# An antibody Fv against a Paenibacillus lasso peptide biosynthesis chaperone

The target, a PqqD family chaperone: MIAALTLDSCVRQGEEHLASDIEGEKVLLHTGTYAYYNLGDIGGDIWSRLEGAATVRQVVDALMIDYAVERPECERRVLDFLEQLREQGLIRVEA

The starting Fv: VH: EVQLVQSGPELKKPGASVKVSCKASGYTDTNYTMNWVRQAPGQGLEWMGWIATGSGNPTYADDFKGRFVFSLDTSVSTAYLQISSLKAEDTAVYYCERDYYNDNWGQGTLVTVSS VL: DIQVTQSPSSLSASVGDRVTITCITSTDRLFRMNWYQQKPGKVPKLLISGASTLEPGVPSRFSGSGSGTDFTLTISSLQPEDVATYYCLQEGIISDTFGQGTKVEIK

A model of the two together, with the target as the first chain:
């Protein structure tokens, strides 16, 4: 059973992707599955922060600086997004 | 019981301003996101943006940057939507809503803009 | 911008019919998709969260699914009390987007 991500989980981009910027939005191709994903503007910003490993908390902290949102809401939405990226094989959890 | 209670209907002329209130009660948390949603007559729901009640800072959807202003009076647990330079196309029901309580919609405030 | 296209805009069906409503998004299943019901004269009510999770108290004839960019709400056997307008909502990271709505009527 795979444990759910927490604020202390450390994640980074997986290696099986190609990325492009299209009109300010990040688009990914998973090279293993050939699925396409449009992360949008903000999702692309998060993705770029995962070029190196980052904790979920660090991602939330960065977004809280740039955007008007309360922390519980931001945490929920970021966790949801990162869980989906992990399920799609686009990010991995680091020890 | 948690409730969002909005101010009553408004009838305005083009060019005027209106301020809709949304009073929250029964909530134990003080830092949440209050959404505003517009529904023109016979039309669908439109997300206008939200205000973070801890910081008082708003986020607006692109179509609502300008004449629409979200604000707070935390002393009375009330959020406000102000619309300036009213146009006929602003005629709609305006709802407030919280993200953490999906059944916690205000009852809606009809704003009618007519000559 | 996240784009959501909901179809059909309206439908009319008989009691007992299977009804399917679709939202197509500009991005694959990376964002939470919710479904709301708005009965005439009422405020919206959440039916389904996270594409497929039925909210407490919602009848089991409602179900949701998502695959790729396609998300569906299904009413397996339409009932008179299901007359309403249905909306999908895609939760972005710092934004939300409603579908255009589907008005469901009994013929």
């Amino acid at each position: 059973m795979i444990a759910a991500l927490t604020l202390d989980s450390c994640v980074r981009q997986g290696e099986e992707h190609l990325a492009s910027d299209i009109e300010g939005e990040k688009v990914l191709l998973h090279t293993g599955t050939y699925a396409y994903y449009n992360l949008g503007d903000i999702g692309g910003d998060i993705w770029s922060r995962l070029e190196g490993a980052a904790t979920v908390r660090q991602v939330v902290d960065a977004l809280m600086i740039d955007y008007a949102v309360e922390r519980p809401e931001c945490e929920r939405r970021v966790l949801d997004f990162l869980e989906q990226l992990r399920e799609q094989g686009l990010i991995r959890v680091e020890a | 019981e948690v409730q969002l209670v909005q101010s009553g209907p408004e009838l305005k002329k083009p060019g005027a301003s209106v301020k809709v209130s949304c009073k929250a009660s029964g909530y134990t948390d003080t830092n949440y996101t209050m959404n505003w949603v517009r529904q023109a007559p016979g039309q669908g729901l439109e997300w206008m943006g939200w205000i973070a009640t801890g910081s008082g800072n708003p986020t607006y959807a692109d179509d609502f940057k300008g004449r629409f202003v979200f604000s707070l009076d935390t002393s009375v647990s009330t959020a406000y939507l102000q619309i300036s330079s009213l146009k006929a196309e602003d005629t709609a029901v305006y709802y407030c809503e919280r993200d953490y309580y999906n059944d916690n919609w205000g009852q809606g405030t009809l704003v009618t803009v007519s000559s | 911008d996240i784009q959501v296209t909901q179809s059909p805009s309206s439908l009319s069906a008989s009691v007992g019919d299977r009804v399917t409503i679709t939202c197509i998004t500009s991005t694959d299943r990376l964002f939470r998709m919710n479904w709301y019901q708005q009965k005439p004269g009422k405020v919206p009510k959440l039916l389904i969260s996270g594409a497929s999770t039925l909210e407490p108290g919602v009848p089991s004839r409602f179900s949701g699914s998502g695959s790729g960019t396609d998300f569906t709400l299904t009413i397996s056997s339409l009932q008179p009390e299901d007359v309403a307008t249905y909306y999908c909502l895609q939760e972005g990271i710092i934004s939300d987007t409603f579908g255009q709505g589907t008005k469901v009527e009994i013929k």

The site had a hydrophobic patch around target Y37, I42 and F81, a loop from Y67 to E70, and a charged helix face bearing E73, R76, R77 and D80. The light chain covered the patch, the heavy chain held the loop, and both met the charges.

All structures and binding effects here, however plausible, were computed rather than measured. Numbering is sequential along each chain. Antibody residues are marked heavy or light, and unmarked ones are the target's.

## The heavy chain at the target loop

The first variant combined heavy N31->G and light R29->G. The asparagine had rested on E70, while the arginine only grazed Q84. With both applied, binding was predicted to weaken. Heavy G31 merely brushed E70 and P72, and light G29 made no lasting contact. Lost packing or looser loops may have been responsible.

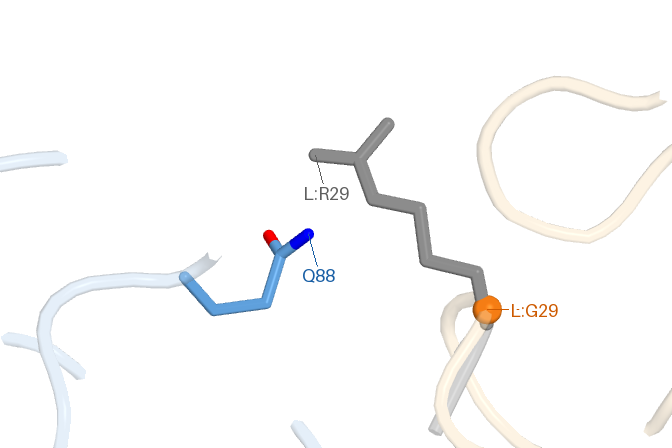
Light R29->G near target Q88, with the old side chain gray, the new residue orange and the target blue. These views use one predicted model apiece and draw its polar contacts as dashes; the text goes by what most predictions agree on, which may be fewer bonds.

Next came heavy T33->N and heavy G54->S. The threonine had skimmed V69, E70 and E73, and the glycine backbone had hydrogen-bonded to E70. The modelled variant outperformed the starting design and became the incumbent. Heavy N33 packed against V69 and E70 and bonded to the E70 backbone, while heavy S54 added a side-chain bond to E70. These small polar groups probably held the glutamate better, though their contributions could not be separated.

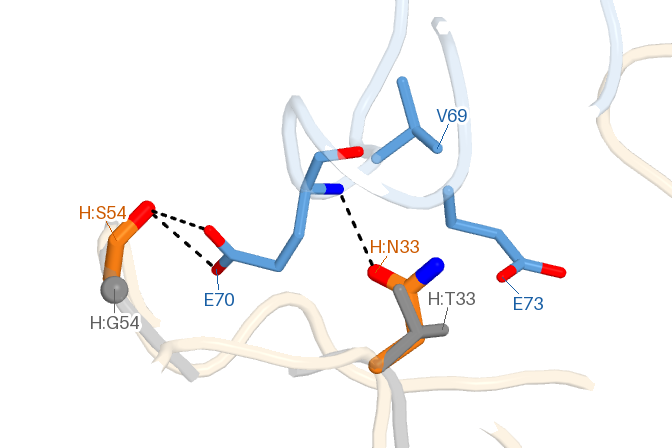
Heavy T33->N and heavy G54->S beside target V69, E70 and E73.

Heavy N33->Y replaced that new asparagine, and heavy D99->W removed an aspartate that paired with R77 but lay near acidic E73. The Fv ended up a weaker predicted binder. The tyrosine kept the E70 backbone bond and reached E73, but the tryptophan hardly engaged, and heavy W50 and heavy A52 came off V69. The added bulk may have unseated the loop.

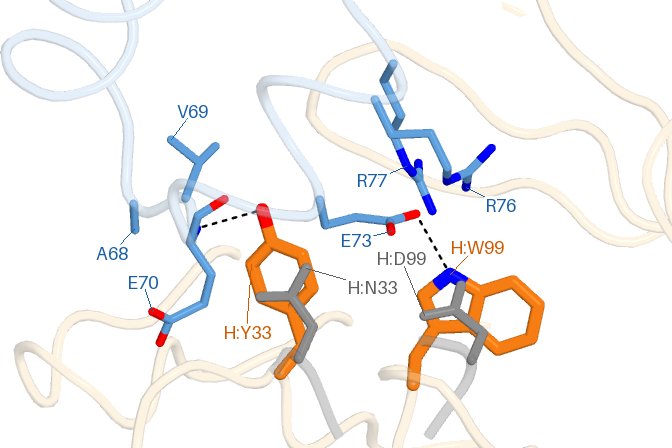
Heavy N33->Y and heavy D99->W among target V69, E70, E73 and R77.

## The light chain at the hydrophobic patch

Heavy S55->G and heavy D99->Y came with light I93->F and light I94->L. The serine had grazed E70 and the aspartate had paired with R77; light I93 had touched I42, I46 and F81, and light I94 had touched I42, Y67 and V69. Computed affinity went down sharply. Heavy Y99 found no steady partner, while light F93 reached L63, R77 and V78 and lost F81, as did light F31. The other two positions kept their contacts, so I suspected the new rings.

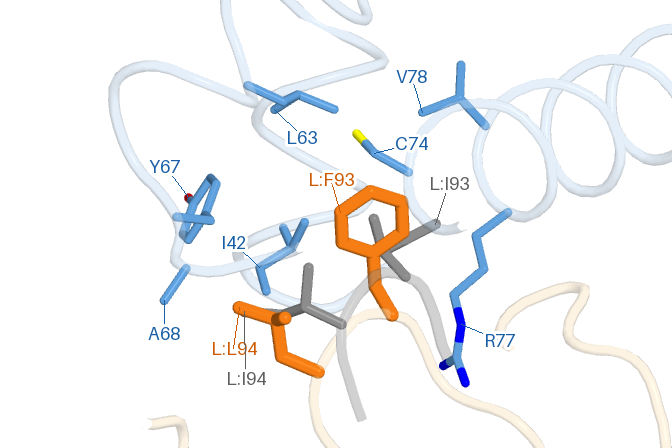
Light I93->F and light I94->L among target I42, L63, Y67, R77 and V78.

Heavy P58->G changed a residue at the fringe of A68, and light L30->M one lying against Y37, Q84 and L85. Predicted affinity stayed about level, and the incumbent was retained. The methionine additionally reached L39 and F81, while light T27 left N38. A flexible hydrophobic side chain seemed an acceptable substitute for leucine.

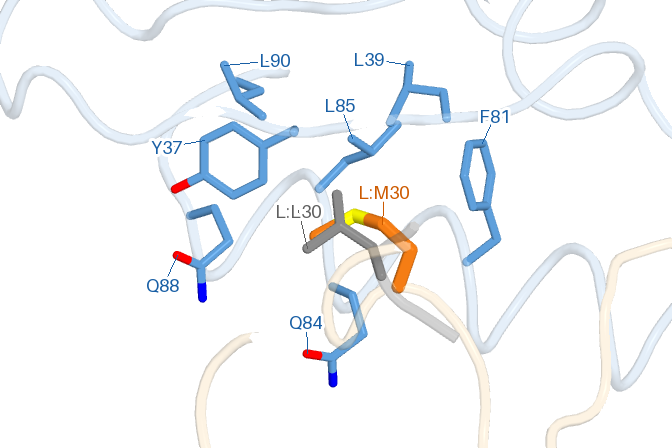
Light L30->M against target Y37, L39, F81, Q84 and L85.

Light L30->F replaced the same leucine, alongside heavy N57->E at a position just brushing A68. The prediction was a decline from the incumbent. The ring added L39, F81, Q88 and L90, but heavy D99 lost its R77 salt bridge and light I94 lost V69. Fitting the ring may have shifted the Fv, although the new charge could also have contributed.

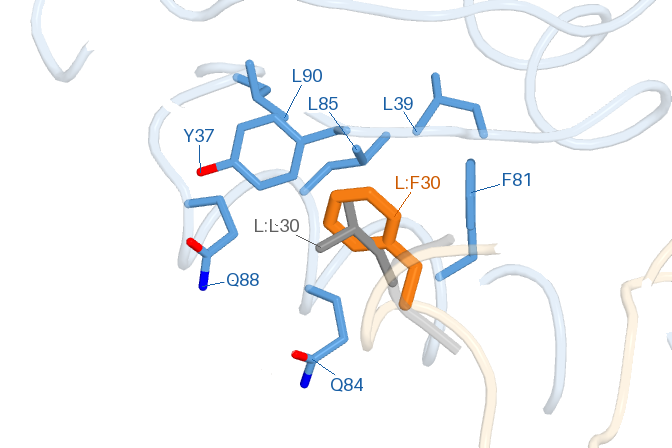
Light L30->F against target Y37, L39, F81, Q88 and L90.

Another variant carried light S52->T, light I93->L, light I94->F and light S95->T. Light S52 had no stable contact, the isoleucines both lay on I42, and the light S95 backbone bonded to R77. With these replacements, binding was expected to strengthen, and this became the incumbent. Light L93 touched I42, R77 and F81, while light F94 kept I42, Y67 and V69 and added C74 and R77. Heavy Y101 also settled on R76. Better packing plausibly outweighed the loss of the R77 bonds from light 95 and heavy D99, but no replacement was tested alone.

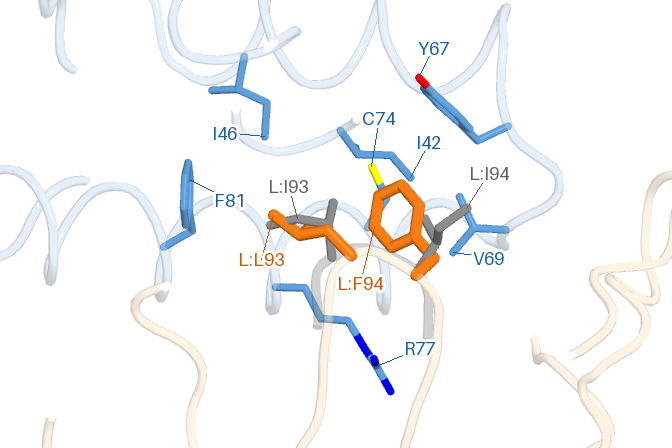
Light I93->L and light I94->F among target I42, Y67, V69, C74, R77 and F81.

Heavy N31->A and light L30->R altered residues now resting, respectively, on P72 and on Y37, F81, Q84 and L85. This Fv underperformed the incumbent in predicted binding. Both new side chains made only glancing contacts, and light D28 lost its backbone bond to N38. A charged group probably suited the leucine's largely apolar seat poorly.

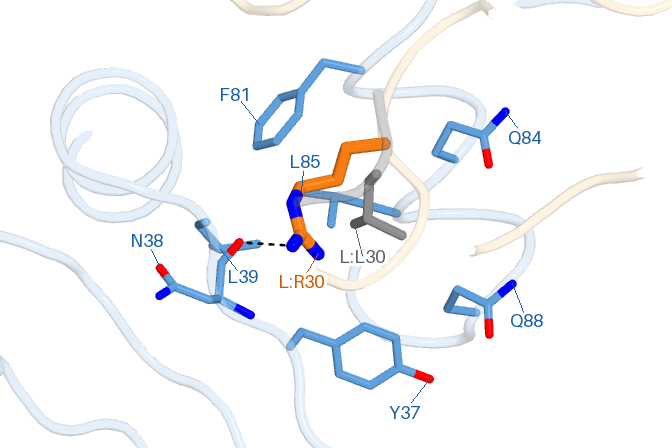
Light L30->R near target Y37, N38, F81, Q84 and L85.

Heavy A52->V enlarged a residue touching V69 and E70, while light L93->E replaced the leucine on I42, R77 and F81. The result was a much weaker binder in the model. The valine added A68. The glutamate bonded to the D41 and I42 backbone but gave up R77 and F81, and light D28 left Y37 and N38. Those new bonds likely could not repay the cost of stripping water from a carboxylate.

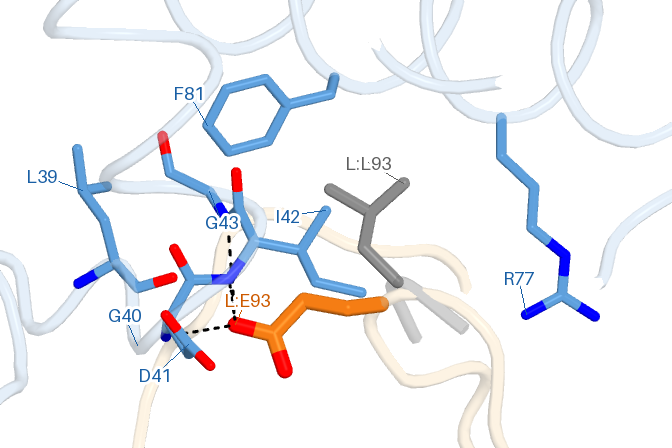
Light L93->E near target D41, I42, R77 and F81.

Light L30->M returned with the reversion light L93->I, changing both leucines on F81. Under this pair, predicted affinity went down. The methionine kept the old contacts and added Q88 and a backbone bond to Q84. The isoleucine traded R77 for I46, and light F94 also lost R77. Since methionine had seemed tolerable earlier, the branching at light 93 was the likelier cause.

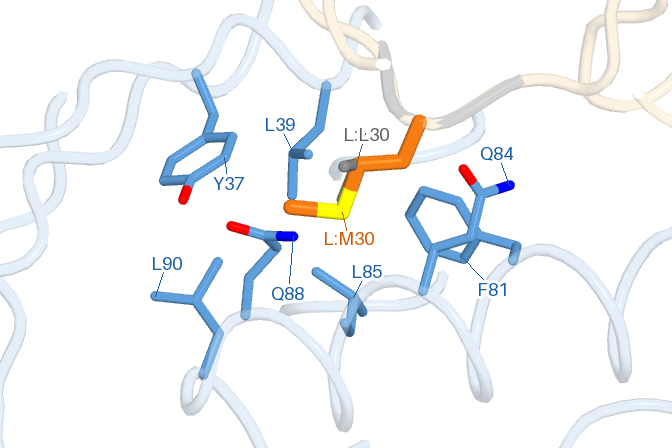
Light L30->M against target Y37, F81, Q84, L85 and Q88.

## Across the loop, helix and strand

Heavy A52->V, over V69 and E70, was then paired with light G92->L, where the glycine backbone had bonded to R77. Modelled affinity sank below the incumbent's. The valine again reached A68, but light L92 made no lasting contact, and light D28 and light L30 slipped off Y37. Glycine may have allowed a backbone shape that leucine disfavored, though the valine could not be cleared.

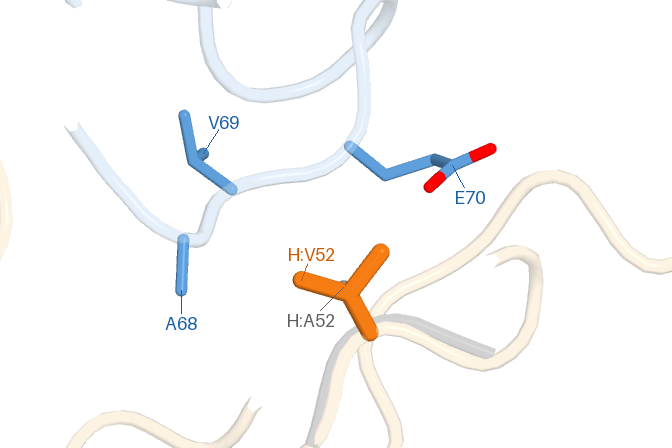
Heavy A52->V beside target A68, V69 and E70.

Heavy A52->R and heavy T59->L changed residues holding the A68 to E70 stretch, while light T27->N and light L30->N changed those on N38 and the hydrophobic patch. The computed verdict was a steep decline. The Fv could not be placed reliably, so contacts offered no explanation.

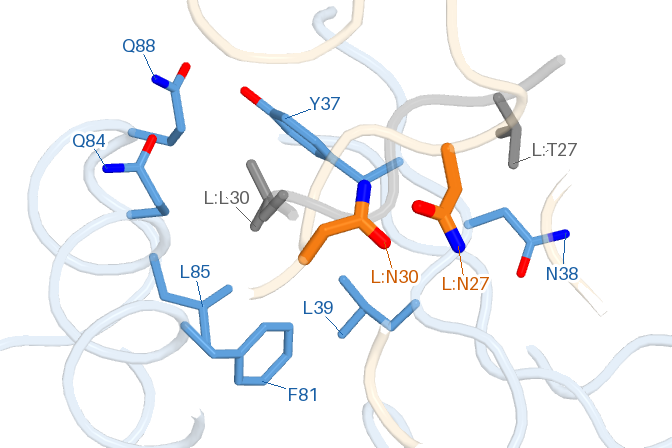
Light L30->N and light T27->N, laid onto the earlier design's pose, near target Y37, N38 and F81.

Heavy S54->N and heavy Y101->R replaced hydrogen-bond partners of E70 and R76, together with light T27->S at N38 and light L93->Y at I42, R77 and F81. Binding was predicted to weaken greatly. Heavy N54 kept its bonds, but heavy R101 put positive charge beside R76, and light S27 loosened from N38. Light Y93 reached L39 and G43, while light F31 lost F81. Repulsion and crowding were both plausible causes.

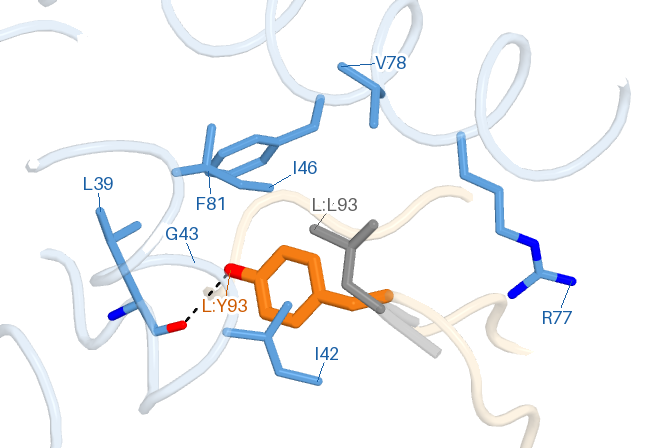
Light L93->Y among target L39, I42, G43 and F81.

Heavy N33->F and heavy T53->S altered residues bonded to E70; with them, light R29->K changed what was now a salt-bridge partner of E25, and light G92->Q the glycine bonded to R77. The variant fell far short of the incumbent in predicted binding. No dependable arrangement of the complex emerged, leaving the cause open.

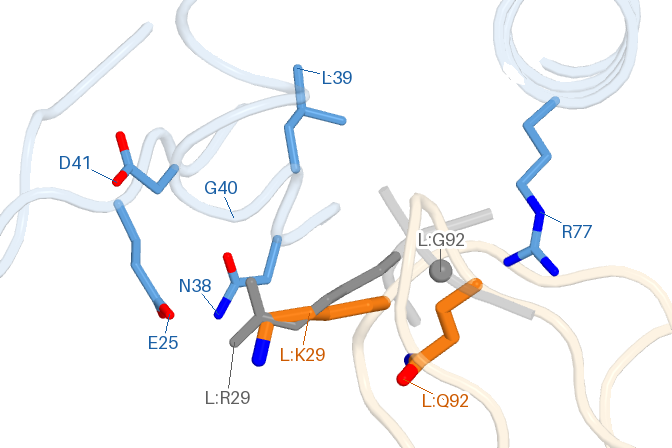
Light R29->K and light G92->Q near target E25, L39 and R77.

Heavy W50->Y replaced a ring that bonded to the A68 backbone and lay on V69 and R77, and heavy S54->K removed the hydroxyl bonded to E70. The Fv came out a weaker binder in the calculation. The tyrosine held A68 and V69 but missed R77, and the lysine kept only the backbone bond, forming no salt bridge. The indole's reach, the serine's bond or both apparently mattered.

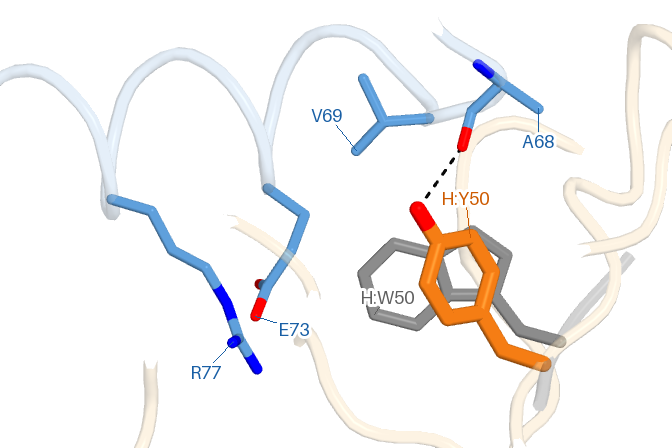
Heavy W50->Y beside target A68, V69, E73 and R77.

## CDR-L3 and the charged helix face

Heavy T53->E, heavy S55->K and heavy P58->M came with light E91->Q. The threonine backbone had bonded to E70, and the serine and proline had skimmed the loop. The glutamate, though close to E73, had paired with R76 and leaned on R77. Expected affinity dropped steeply. The binding geometry was too uncertain to read, so losing that charge pair remained only one possible reason.

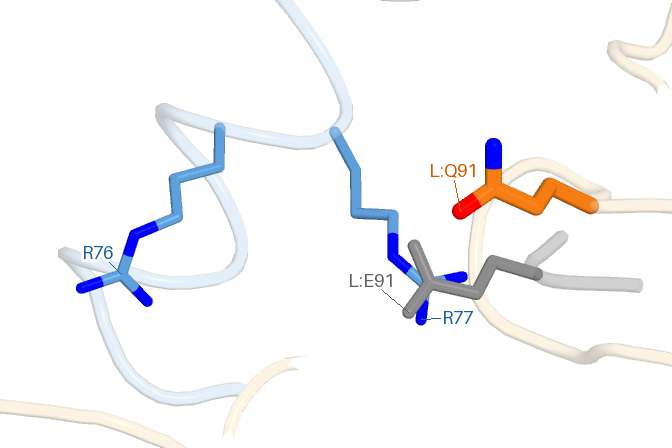
Light E91->Q beside target R76 and R77.

Light L30->F revisited the leucine on Y37, F81, Q84 and L85, while light F94->Q removed the ring amid I42, Y67, V69, C74 and R77. Predicted affinity sank far below the incumbent's. Light F30 kept only Q84, light Q94 kept only I42 and Y67, and CDR-L1 lost its hold on Y37 and N38. Extra bulk at one position and lost hydrophobic packing at the other probably displaced the light chain.

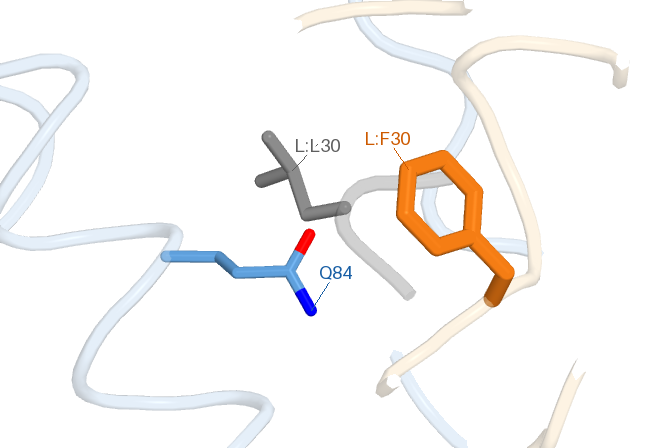
Light L30->F near target Q84, with the old binder laid onto the new pose.

Light E91->L removed the R76 salt bridge, and light L93->I again replaced the leucine on I42, R77 and F81. The prediction was a decline in affinity. Light L91 retained only packing on R77, and light I93 once more exchanged R77 for I46. Either change could have accounted for the loss.

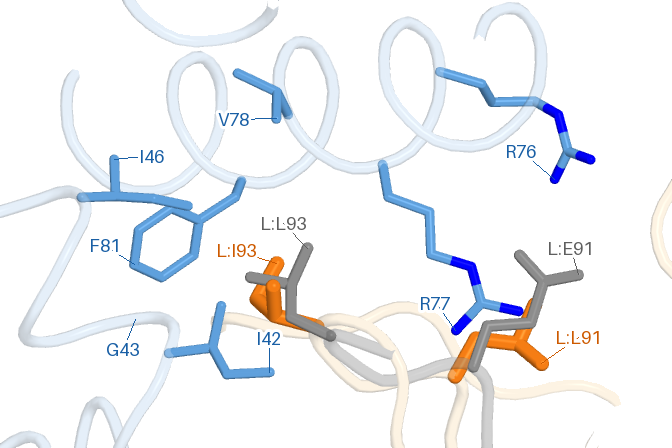
Light L93->I and light E91->L among target I42, I46, R76, R77 and F81.

## The whole interface

The best design carried heavy T33->N, heavy G54->S, light S52->T, light I93->L, light I94->F and light S95->T. It was predicted to bind far better than the start, with a confidently modelled interface.

Its sequence: VH: EVQLVQSGPELKKPGASVKVSCKASGYTDTNYNMNWVRQAPGQGLEWMGWIATSSGNPTYADDFKGRFVFSLDTSVSTAYLQISSLKAEDTAVYYCERDYYNDNWGQGTLVTVSS VL: DIQVTQSPSSLSASVGDRVTITCITSTDRLFRMNWYQQKPGKVPKLLISGATTLEPGVPSRFSGSGSGTDFTLTISSLQPEDVATYYCLQEGLFTDTFGQGTKVEIK

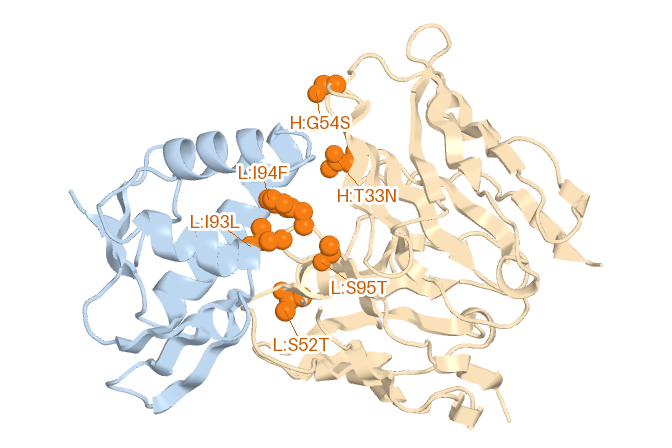
The final complex, with the target pale blue, the binder pale orange and side chains that differ from the start as orange spheres.

At the target loop, the predictions favored small hydrogen-bonding residues around E70, namely heavy N33 and heavy S54, with heavy W50 and a compact heavy A52 alongside. On the hydrophobic surface they favored leucine, or perhaps methionine, at light 30, leucine at light 93 and phenylalanine at light 94. Along the helix, the preferred design kept light E91 paired with R76, light G92 and light D96 engaging R77, and light R32 paired with D80.

The predictions disfavored variants with charged or aromatic residues at light 30 or light 93, rings at heavy 33 or heavy 99, a side chain at light 92, a neutral light 91 or positive charge beside R76. Because replacements always came in groups, each preference was an inference, but side chains that fitted without dislodging their neighbors generally fared better than those that simply touched more of the target.